# Shaping a nanobody against the ribonuclease P protein

The target is the protein component of ribonuclease P from Gammaproteobacteria, part of the enzyme that trims the 5′ ends of precursor tRNAs. The site combines a largely nonpolar patch of helix and strand with a neighboring lysine-rich loop.

Target sequence: MCQSSFSKRKRLITPSQYSRVFGEPVKFYQPGFMVLCRKNTENTPRLGLAISKKKLRLAVDRNRIKRLARESFRTQLHGNSVDIVLLARNPIINMDNTQILKQLNWLWRKINQQEW

Starting nanobody, 126 residues: QVQLQESGGGLVQAGGSLRLSCAASGNFDIPDNMGWYRQAPGKERELVASITRGGSTNYADSVKGRFTISRDNAKNTVYLQMNSLKPEDTAVYYCAATNTDNPYLLLYYPGGIDYWGQGTQVTVSS

In silico complex, binder last:
């Protein structure tokens, strides 16, 4: 289904998109993640990723986290007009997929509950 | 860990020039993004210039045309050539670096910057 795909329209791409979120974010936290969020006018949620090599040194681990983030975002967020930047935090290094998805799904749920 | 060491600050007359250097050392690869922030007394730290590993640059409007950022990846060093200096350029200049494939974090979110130098004072007299 097109609404479940991680299309170009559901990504943060441009400098101005990132600058806007970073300038005045609403923040949500989990042990392994932080999200910076800001209302948009696009009638779709959009996701950007900023995964530091300091938090995750191995590329395979960074790619795993990015895949889990994109997949859970696609399936859990549909109707909200919100831009989201996802950052990794230090405790993520030794988390398995179940722990990661639990935290990501909690964050998406908080975003869905927020008045935008 | 990565350590950042600035050098090249000092006192200079208005209209003069200075060249700042920041050497990165440690156990990590060359930082993906490096740059300079500055902080004047009583003001918030603000972006001056940034440069990616590939050489793409960004400048604050207040320094465009006067300052030039460059890097030497072989030496893990970033440089800031400061020309036509003004008293309002007086500040502590901080080297900054991040290791992320998202270059906008260093530009727009200093709270997410991985590494900071100790700072070097630049004073521009009238």
């Amino acid at each position: 289904m097109c609404q479940s795909s991680f299309s170009k329209r559901k990504r943060l791409i441009t400098p101005s998109q990132y600058s806007r979120v970073f300038g005045e974010p609403v923040k949500f936290y989990q042990p392994g993640f932080m999200v910076l969020c800001r209302k948009n006018t696009e009638n779709t949620p959009r996701l950007g990723l900023a995964i530091s090599k300091k938090k995750l040194r191995l590329a395979v681990d960074r790619n795993r986290i990015k895949r889990l983030a994109r997949e859970s975002f696609r399936t859990q967020l549909h109707g909200n007009s919100v831009d989201i930047v996802l950052l990794a935090r230090n405790p993520i290094i030794n988390m398995d997929n179940t722990q990661i998805l639990k935290q990501l799904n909690w964050l998406w749920r908080k975003i869905n509950q927020q008045e935008w | 860990q990565v350590q950042l060491q600035e050098s090249g600050g000092g006192l200079v007359q208005a209209g003069g020039s200075l060249r700042l250097s920041c050497a990165a050392s440690g156990n990590f690869d060359i930082p993906d993004n490096m740059g300079w922030y500055r902080q004047a007394p009583g003001k918030e730290r603000e972006l001056v210039a940034s440069i990616t590993r590939g050489g793409s640059t960004n400048y604050a409007d207040s320094v465009k045309g006067r300052f030039t950022i460059s890097r030497d990846n072989a030496k893990n060093t970033v440089y800031l050539q400061m020309n036509s200096l003004k008293p309002e350029d007086t500040a502590v200049y901080y080297c900054a670096a991040t290791n992320t494939d998202n270059p906008y974090l260093l530009l727009y979110y200093p709270g997410g910057i991985d590494y900071w130098g100790q700072g070097t004072q630049v004073t521009v007299s009238s």

Every structure and outcome here is computed by structure prediction, and none has been measured. Residues are numbered sequentially along each chain, without an antibody numbering scheme.

The starting binder relies mostly on CDR3, its third complementarity-determining region. Its Y104, Y108 and Y109 cover the patch around target P15, Y18 and F22, while its D32 and D101 pair with target K53 and K66. Each variant is made from, and compared with, the best design so far, called the working design.

## 1. T100->Q

The CDR3 mutation T100->Q is computed to be strongly unfavorable. Threonine only grazes target A50, I51 and S52, and with glutamine the binder can no longer be placed reliably. Such light contacts do not explain so large a loss. The starting sequence remains the working design.

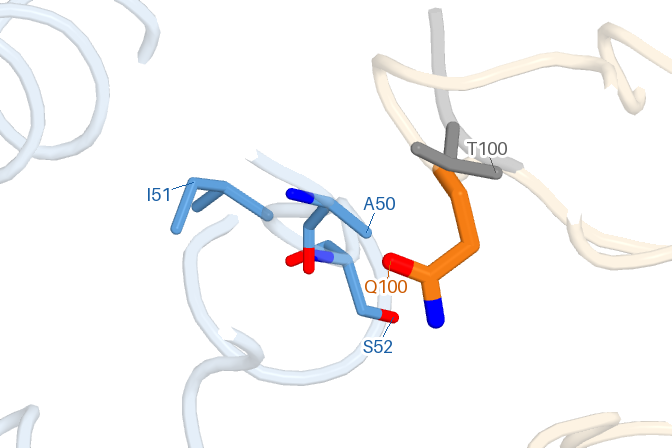
T100->Q beside target A50, I51 and S52, with the old side chain in gray, the new one in orange and target residues in blue. Dashes in these pictures mark polar contacts in a single prediction; the description keeps to bonds found in a majority of the models.

## 2. D101->E, L105->V, Y108->F

With D101->E, L105->V and Y108->F in CDR3, the modelled interaction gets stronger. Glutamate keeps the salt bridge to target K66. The smaller valine still brushes target F22 and A50 but no longer reaches L87. Phenylalanine retains the tyrosine's contacts with target P15, S19 and F22 and adds Y18.

A ring without a hydroxyl may suit this mostly nonpolar helix face, although the gain cannot be assigned to one mutation. All three enter the working design.

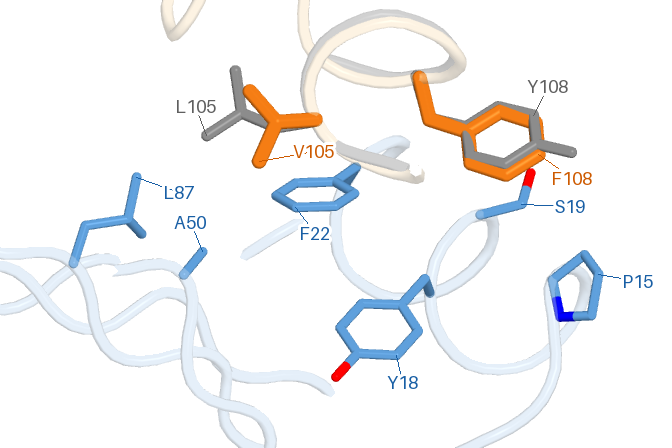
Y108->F and L105->V among target P15, Y18, S19, F22, A50 and L87.

## 3. Y104->F, F108->I, Y109->F

Combining Y104->F, F108->I and Y109->F in CDR3 is predicted to destabilize the complex greatly. In the working design, binder Y104 rests on target T14, P15 and Y18, binder F108 covers the helix face, and binder Y109 lies against target F22, M34, L36 and L87. The variant has no dependable binding geometry and is dropped. All three replacements are hydrophobic, which suggests that shape or hydroxyl groups also matter here.

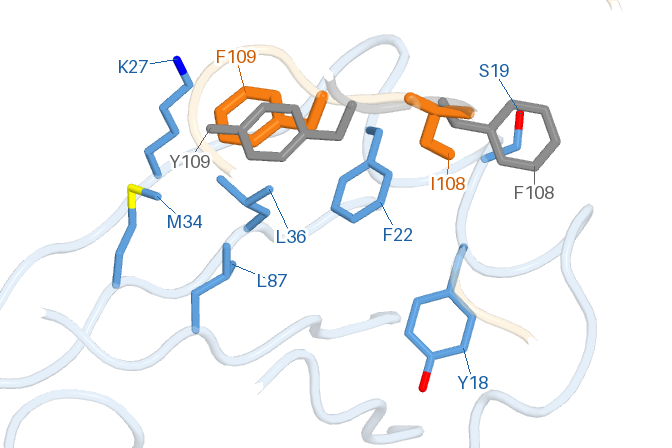
Y109->F and F108->I with target Y18, S19, F22, K27, M34, L36 and L87.

## 4. T100->Q, G111->P, G112->A

The variant carrying T100->Q, G111->P and G112->A in CDR3 is expected to be a stronger binder. Glutamine settles against target A50, I51 and S52, which threonine only skimmed. Neither glycine had a lasting contact; proline likewise has none, and alanine just reaches target L87.

The same glutamine was strongly unfavorable in variant 1, so its effect appears to depend on context. Replacing two flexible glycines may hold the loop in a shape that accommodates it, though the mutations from variant 2 could also contribute. All three new mutations are carried forward.

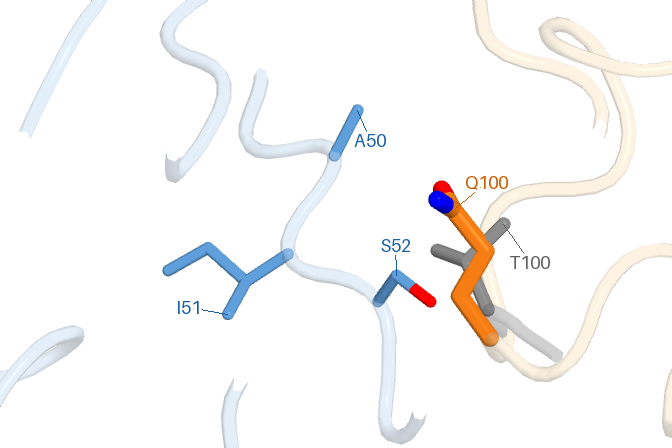
T100->Q next to target A50, I51 and S52.

## 5. F28->I, N102->S, V105->R

F28->I in CDR1, with N102->S and V105->R in CDR3, makes the modelled interaction much weaker. Binder F28 has no persistent contact at this stage, whereas binder N102 hydrogen-bonds to target Y18 and the backbone of target L49. The variant's position on the target is uncertain, and it is not kept. Serine may be too short for those bonds, and arginine would put bulk and charge where valine lightly meets target F22 and A50.

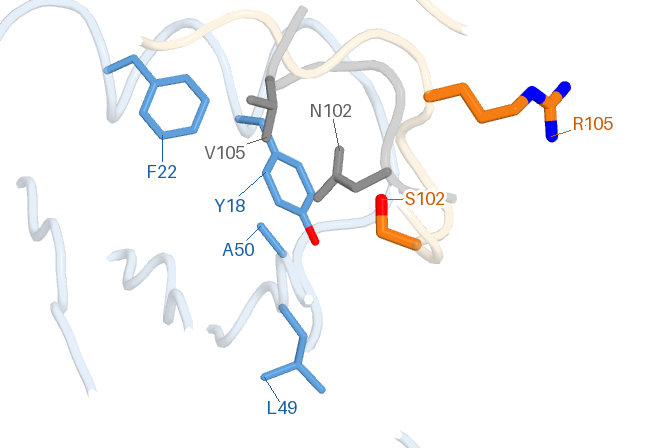
N102->S and V105->R near target Y18, F22, L49 and A50.

## 6. F28->S, Y104->R, Y115->R

Together, F28->S in CDR1 and Y104->R and Y115->R in CDR3 are computed to be highly unfavorable. No convincing complex emerges, so the working design stands. Binder F28 had no regular partner, but the tyrosines did: position 104 met target T14, P15 and Y18, and position 115 lay along target K54. The arginines remove these rings and bring positive charge to an already basic protein, either of which could be costly.

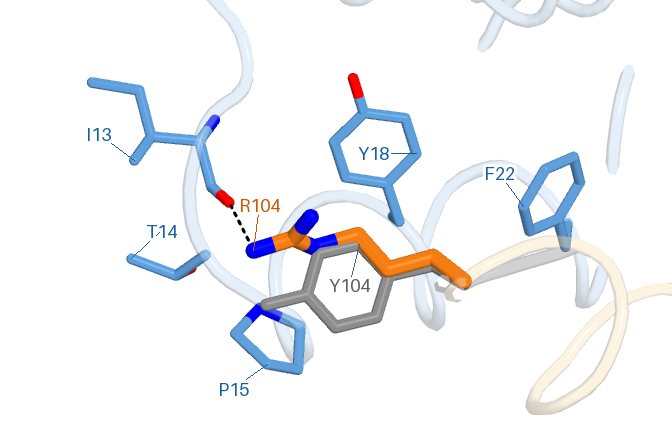
Y104->R with target I13, T14, P15, Y18 and F22.

## 7. N102->V

On its own, N102->V in CDR3 is predicted to destabilize the complex severely. Asparagine nestles against target Y18 and A50 while hydrogen-bonding to target Y18 and the L49 backbone. Valine's branched, nonpolar side chain can form neither bond, and the prediction no longer settles on a binding mode. This isolates position 102 as important, probably because of its amide, and asparagine stays.

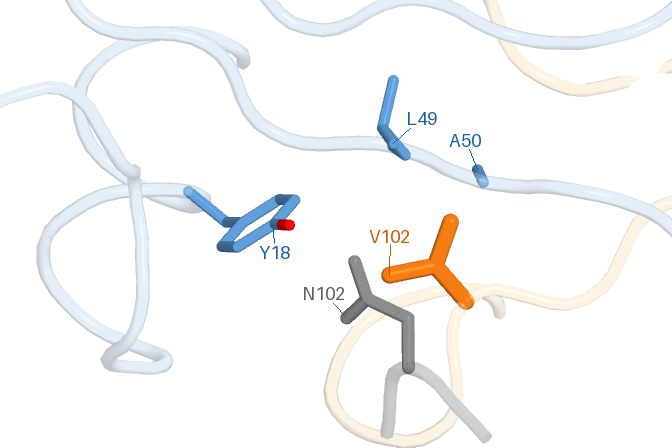
N102->V beside target Y18, L49 and A50.

## 8. F28->I, Q100->S, Y109->N

A much weaker binder is expected from F28->I in CDR1 plus Q100->S and Y109->N in CDR3. Binder F28 again has no stable contact to lose. Binder Q100, however, lies along target A50 to S52, and binder Y109 covers target F22 and L36. Smaller polar side chains would probably leave these surfaces poorly filled. The variant cannot be positioned with confidence and is set aside.

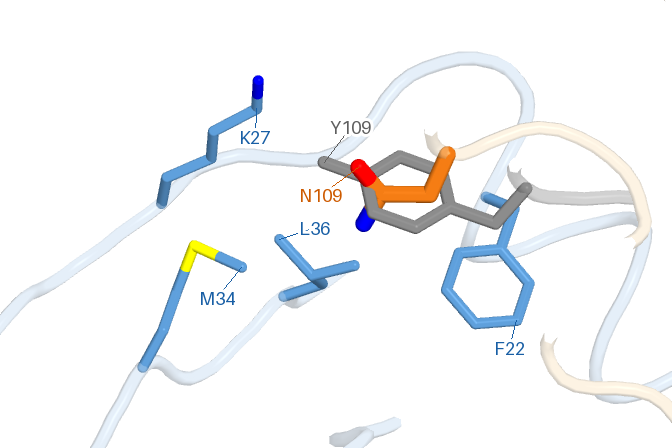
Y109->N near target F22, K27, M34 and L36.

## 9. D32->K, Y104->D, F108->W

The modelled interaction gets far weaker with D32->K in CDR1 and Y104->D and F108->W in CDR3. Lysine replaces the salt-bridge partner of target K53 with a like charge. Aspartate removes the ring lying on target T14, P15 and Y18, and tryptophan may crowd the helix face. Without a trustworthy structure for the variant, any of these remains a possible cause. None of the mutations is retained.

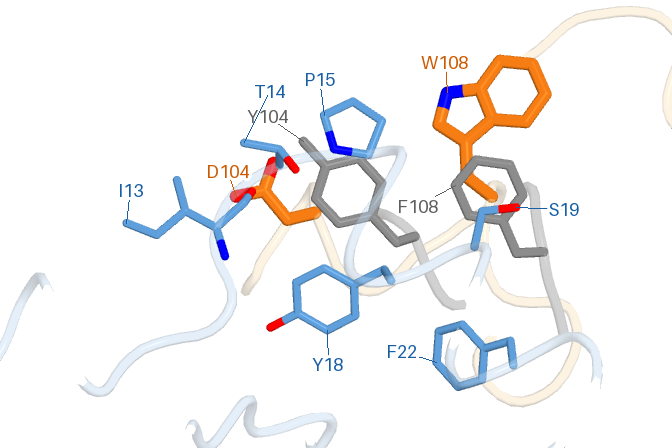
Y104->D and F108->W, with the variant overlaid on the working design's pose, near target T14, P15, Y18, S19 and F22.

## 10. E101->R, F108->W, Y109->K

The CDR3 set E101->R, F108->W and Y109->K is computed to be very unfavorable. Binder E101 is only in marginal contact with target K66 in this working design, but arginine there could be repelled. The other mutations alter two rings that meet target F22, enlarging one and exchanging the other for a flexible, charged chain. No well-defined complex results, and the working design is unchanged.

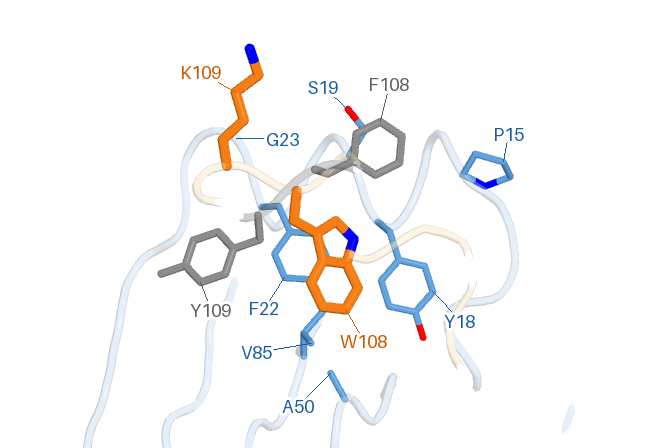
F108->W and Y109->K, with the variant superimposed on the working design's pose, near target P15, Y18, S19 and F22.

## 11. P31->L

P31->L in CDR1 is predicted to stabilize the complex. Neither proline nor leucine makes sustained contact with the target, so direct contacts do not explain the gain. Releasing proline's backbone constraint might help the loop present the adjacent binder D32, but that is conjecture. Leucine joins the working design.

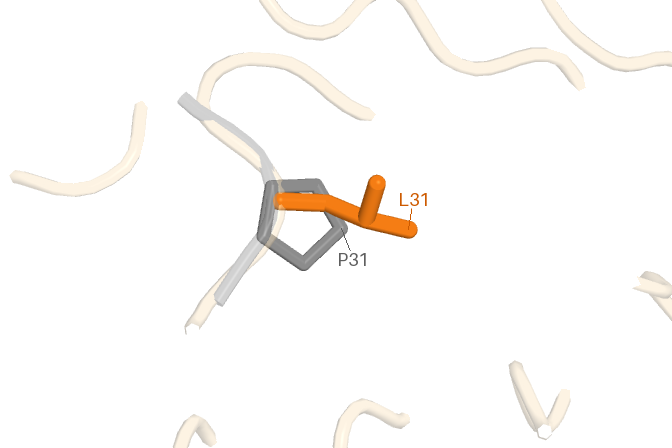
P31->L, with no target residue near enough to be drawn.

## 12. F108->I

With only F108->I in CDR3, the nanobody is expected to be a far weaker binder. Phenylalanine spans target P15, Y18, S19 and F22, whereas the isoleucine variant finds no reliable placement. A broad, flat ring probably covers this helix face in a way that a branched aliphatic group cannot. This mutation could have been enough to cause the loss in variant 3. Phenylalanine is kept.

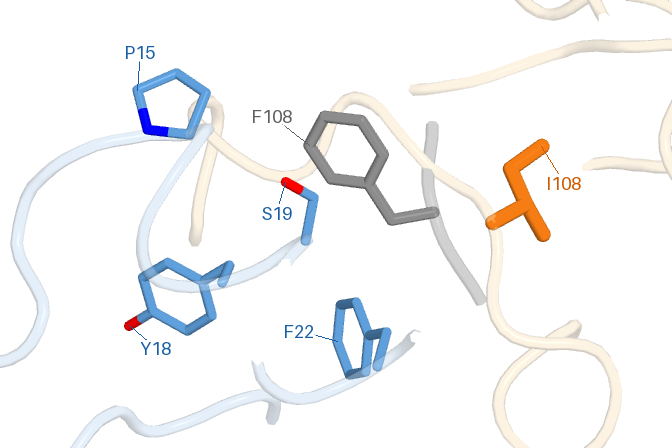
F108->I beside target P15, Y18, S19 and F22.

## 13. D32->L

The CDR1 mutation D32->L weakens the modelled interaction sharply. Aspartate forms a salt bridge with target K53, while leucine has no consistent partner. Elsewhere, binder Y109 loses the hydrogen bond to target K27 that it makes in the current working design.

Two shifts look helpful: binder Q100 gains a hydrogen bond to the backbone of target I51, and binder R53 no longer sits near the like charge of target K53. They evidently do not compensate, which suggests that the salt bridge anchors this side of the interface. Aspartate remains.

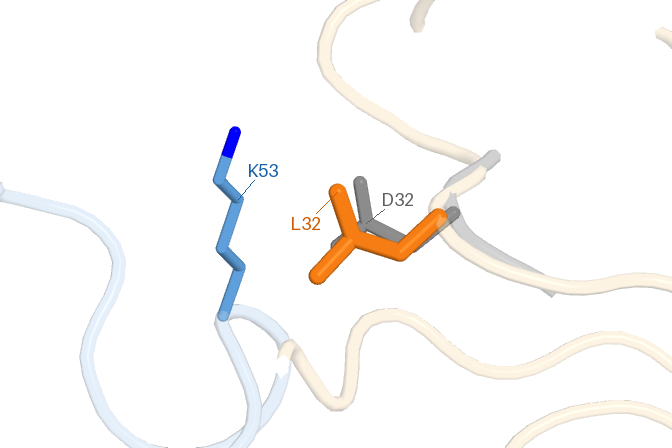
D32->L with target K53.

## 14. D32->Y, R53->Q, D114->L

D32->Y in CDR1, R53->Q in CDR2 and D114->L in CDR3 are together predicted to destabilize the complex greatly. Binder D32 pairs with target K53, and binder D114 hydrogen-bonds to target S52 and also meets target K54, partly through a backbone hydrogen bond. Replacing binder R53 should ease repulsion from target K53, but losing two acids beside this basic loop probably outweighs that relief. The variant lacks a clear bound arrangement and is discarded.

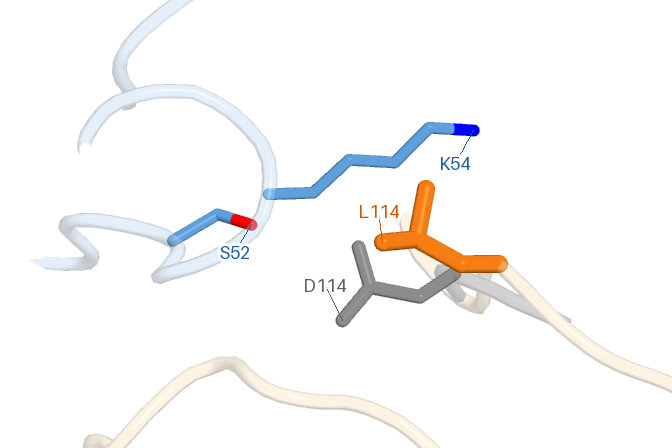
D114->L next to target S52 and K54.

## 15. D32->T, Y104->L, Y109->R

Introducing D32->T in CDR1 with Y104->L and Y109->R in CDR3 is computed to be strongly unfavorable. Threonine cannot form the salt bridge to target K53, and leucine lacks the ring that met target T14, P15 and Y18. Arginine may be repelled by target K27, the hydrogen-bond partner of the tyrosine it replaces. The binding mode becomes uncertain, these effects cannot be separated, and the working design is retained.

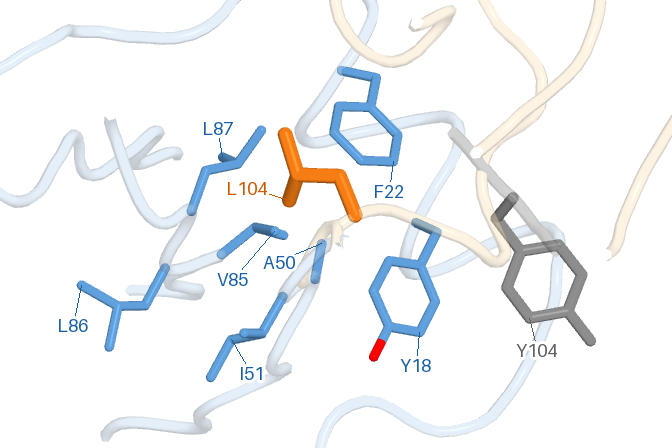
Y104->L, with the variant overlaid on the working design's pose, among target Y18, F22, A50, I51 and L87.

## 16. Q100->R, E101->N, Y109->T

The CDR3 variant Q100->R, E101->N and Y109->T is expected to bind much more weakly. Arginine would bring positive charge to where glutamine fits against target A50 to S52, just before two target lysines. Asparagine cannot maintain the salt bridge that glutamate now makes with target K66, and threonine is probably too short to reach target F22, L36 and K27 as tyrosine does. No credible complex is obtained, so the mutations are left out.

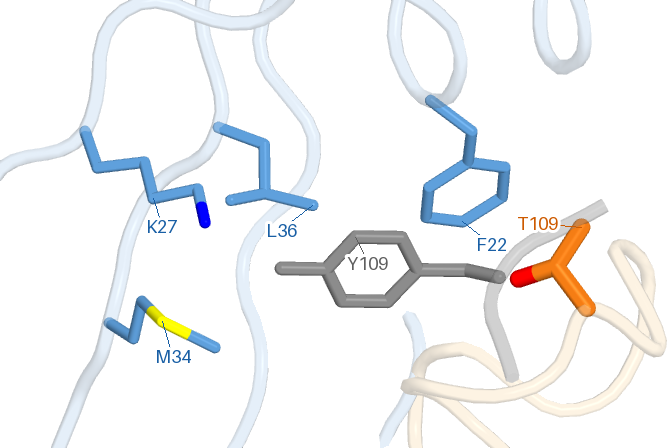
Y109->T, with the variant superimposed on the working design's pose, near target F22, K27, M34 and L36.

## 17. N99->H, F108->V, Y115->D

With N99->H, F108->V and Y115->D in CDR3, the modelled interaction gets much weaker. Binder N99 lies against target K53, their backbones hydrogen-bonded, and binder Y115 rests on target K54. Valine removes the ring from the helix face, as isoleucine did in variant 12, making it a plausible cause, although the other mutations may contribute. The variant has no secure placement and is not adopted.

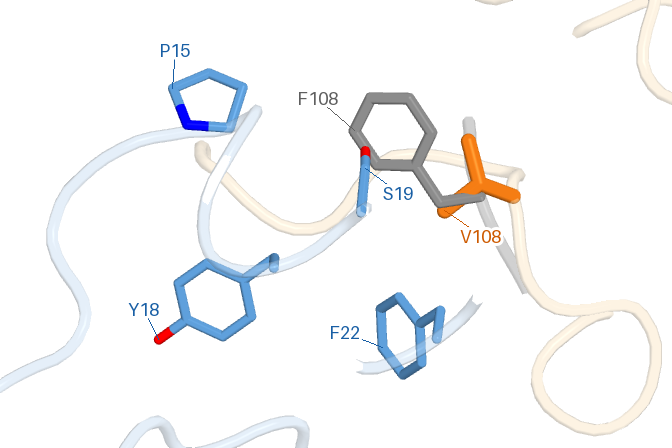
F108->V beside target P15, Y18, S19 and F22.

## The resulting design

The best design is variant 11, which carries P31->L, T100->Q, D101->E, L105->V, Y108->F, G111->P and G112->A. It is expected to be a much stronger binder than the starting nanobody, and its interface is predicted with confidence.

Final sequence: QVQLQESGGGLVQAGGSLRLSCAASGNFDILDNMGWYRQAPGKERELVASITRGGSTNYADSVKGRFTISRDNAKNTVYLQMNSLKPEDTAVYYCAATNQENPYVLLFYPPAIDYWGQGTQVTVSS

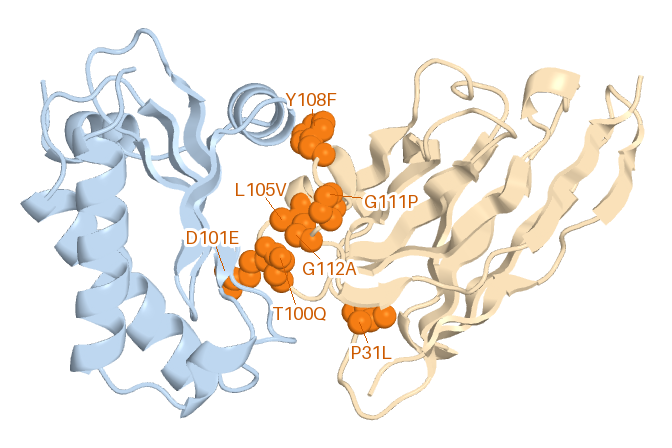
The whole final complex, with the target in pale blue, the binder in pale orange and side chains that differ from the start as orange spheres.

## What this target wants from a binder

On the patch around target P15, Y18 and F22, the predictions favor aromatic rings at binder positions 104, 108 and 109. The evidence is clearest for phenylalanine at 108, since the two tyrosines were changed only in combination. Beside these rings, they favor asparagine at binder position 102, linking target Y18 and the L49 backbone.

Opposite the target's lysines, the predictions favor acids: binder D32 for target K53 and, on less direct evidence, binder E101 for target K66 and binder D114 near target S52 and K54. They also favor binder L31, despite its lack of contact, and binder Q100 when accompanied by the other retained CDR3 mutations.

The changes to avoid, according to these predictions, are replacing the binder's ring at 108, amide at 102 or acid at 32 with an aliphatic side chain. Added positive charge also deserves caution: every variant that introduced lysine or arginine was computed to be strongly unfavorable, although each carried other mutations too.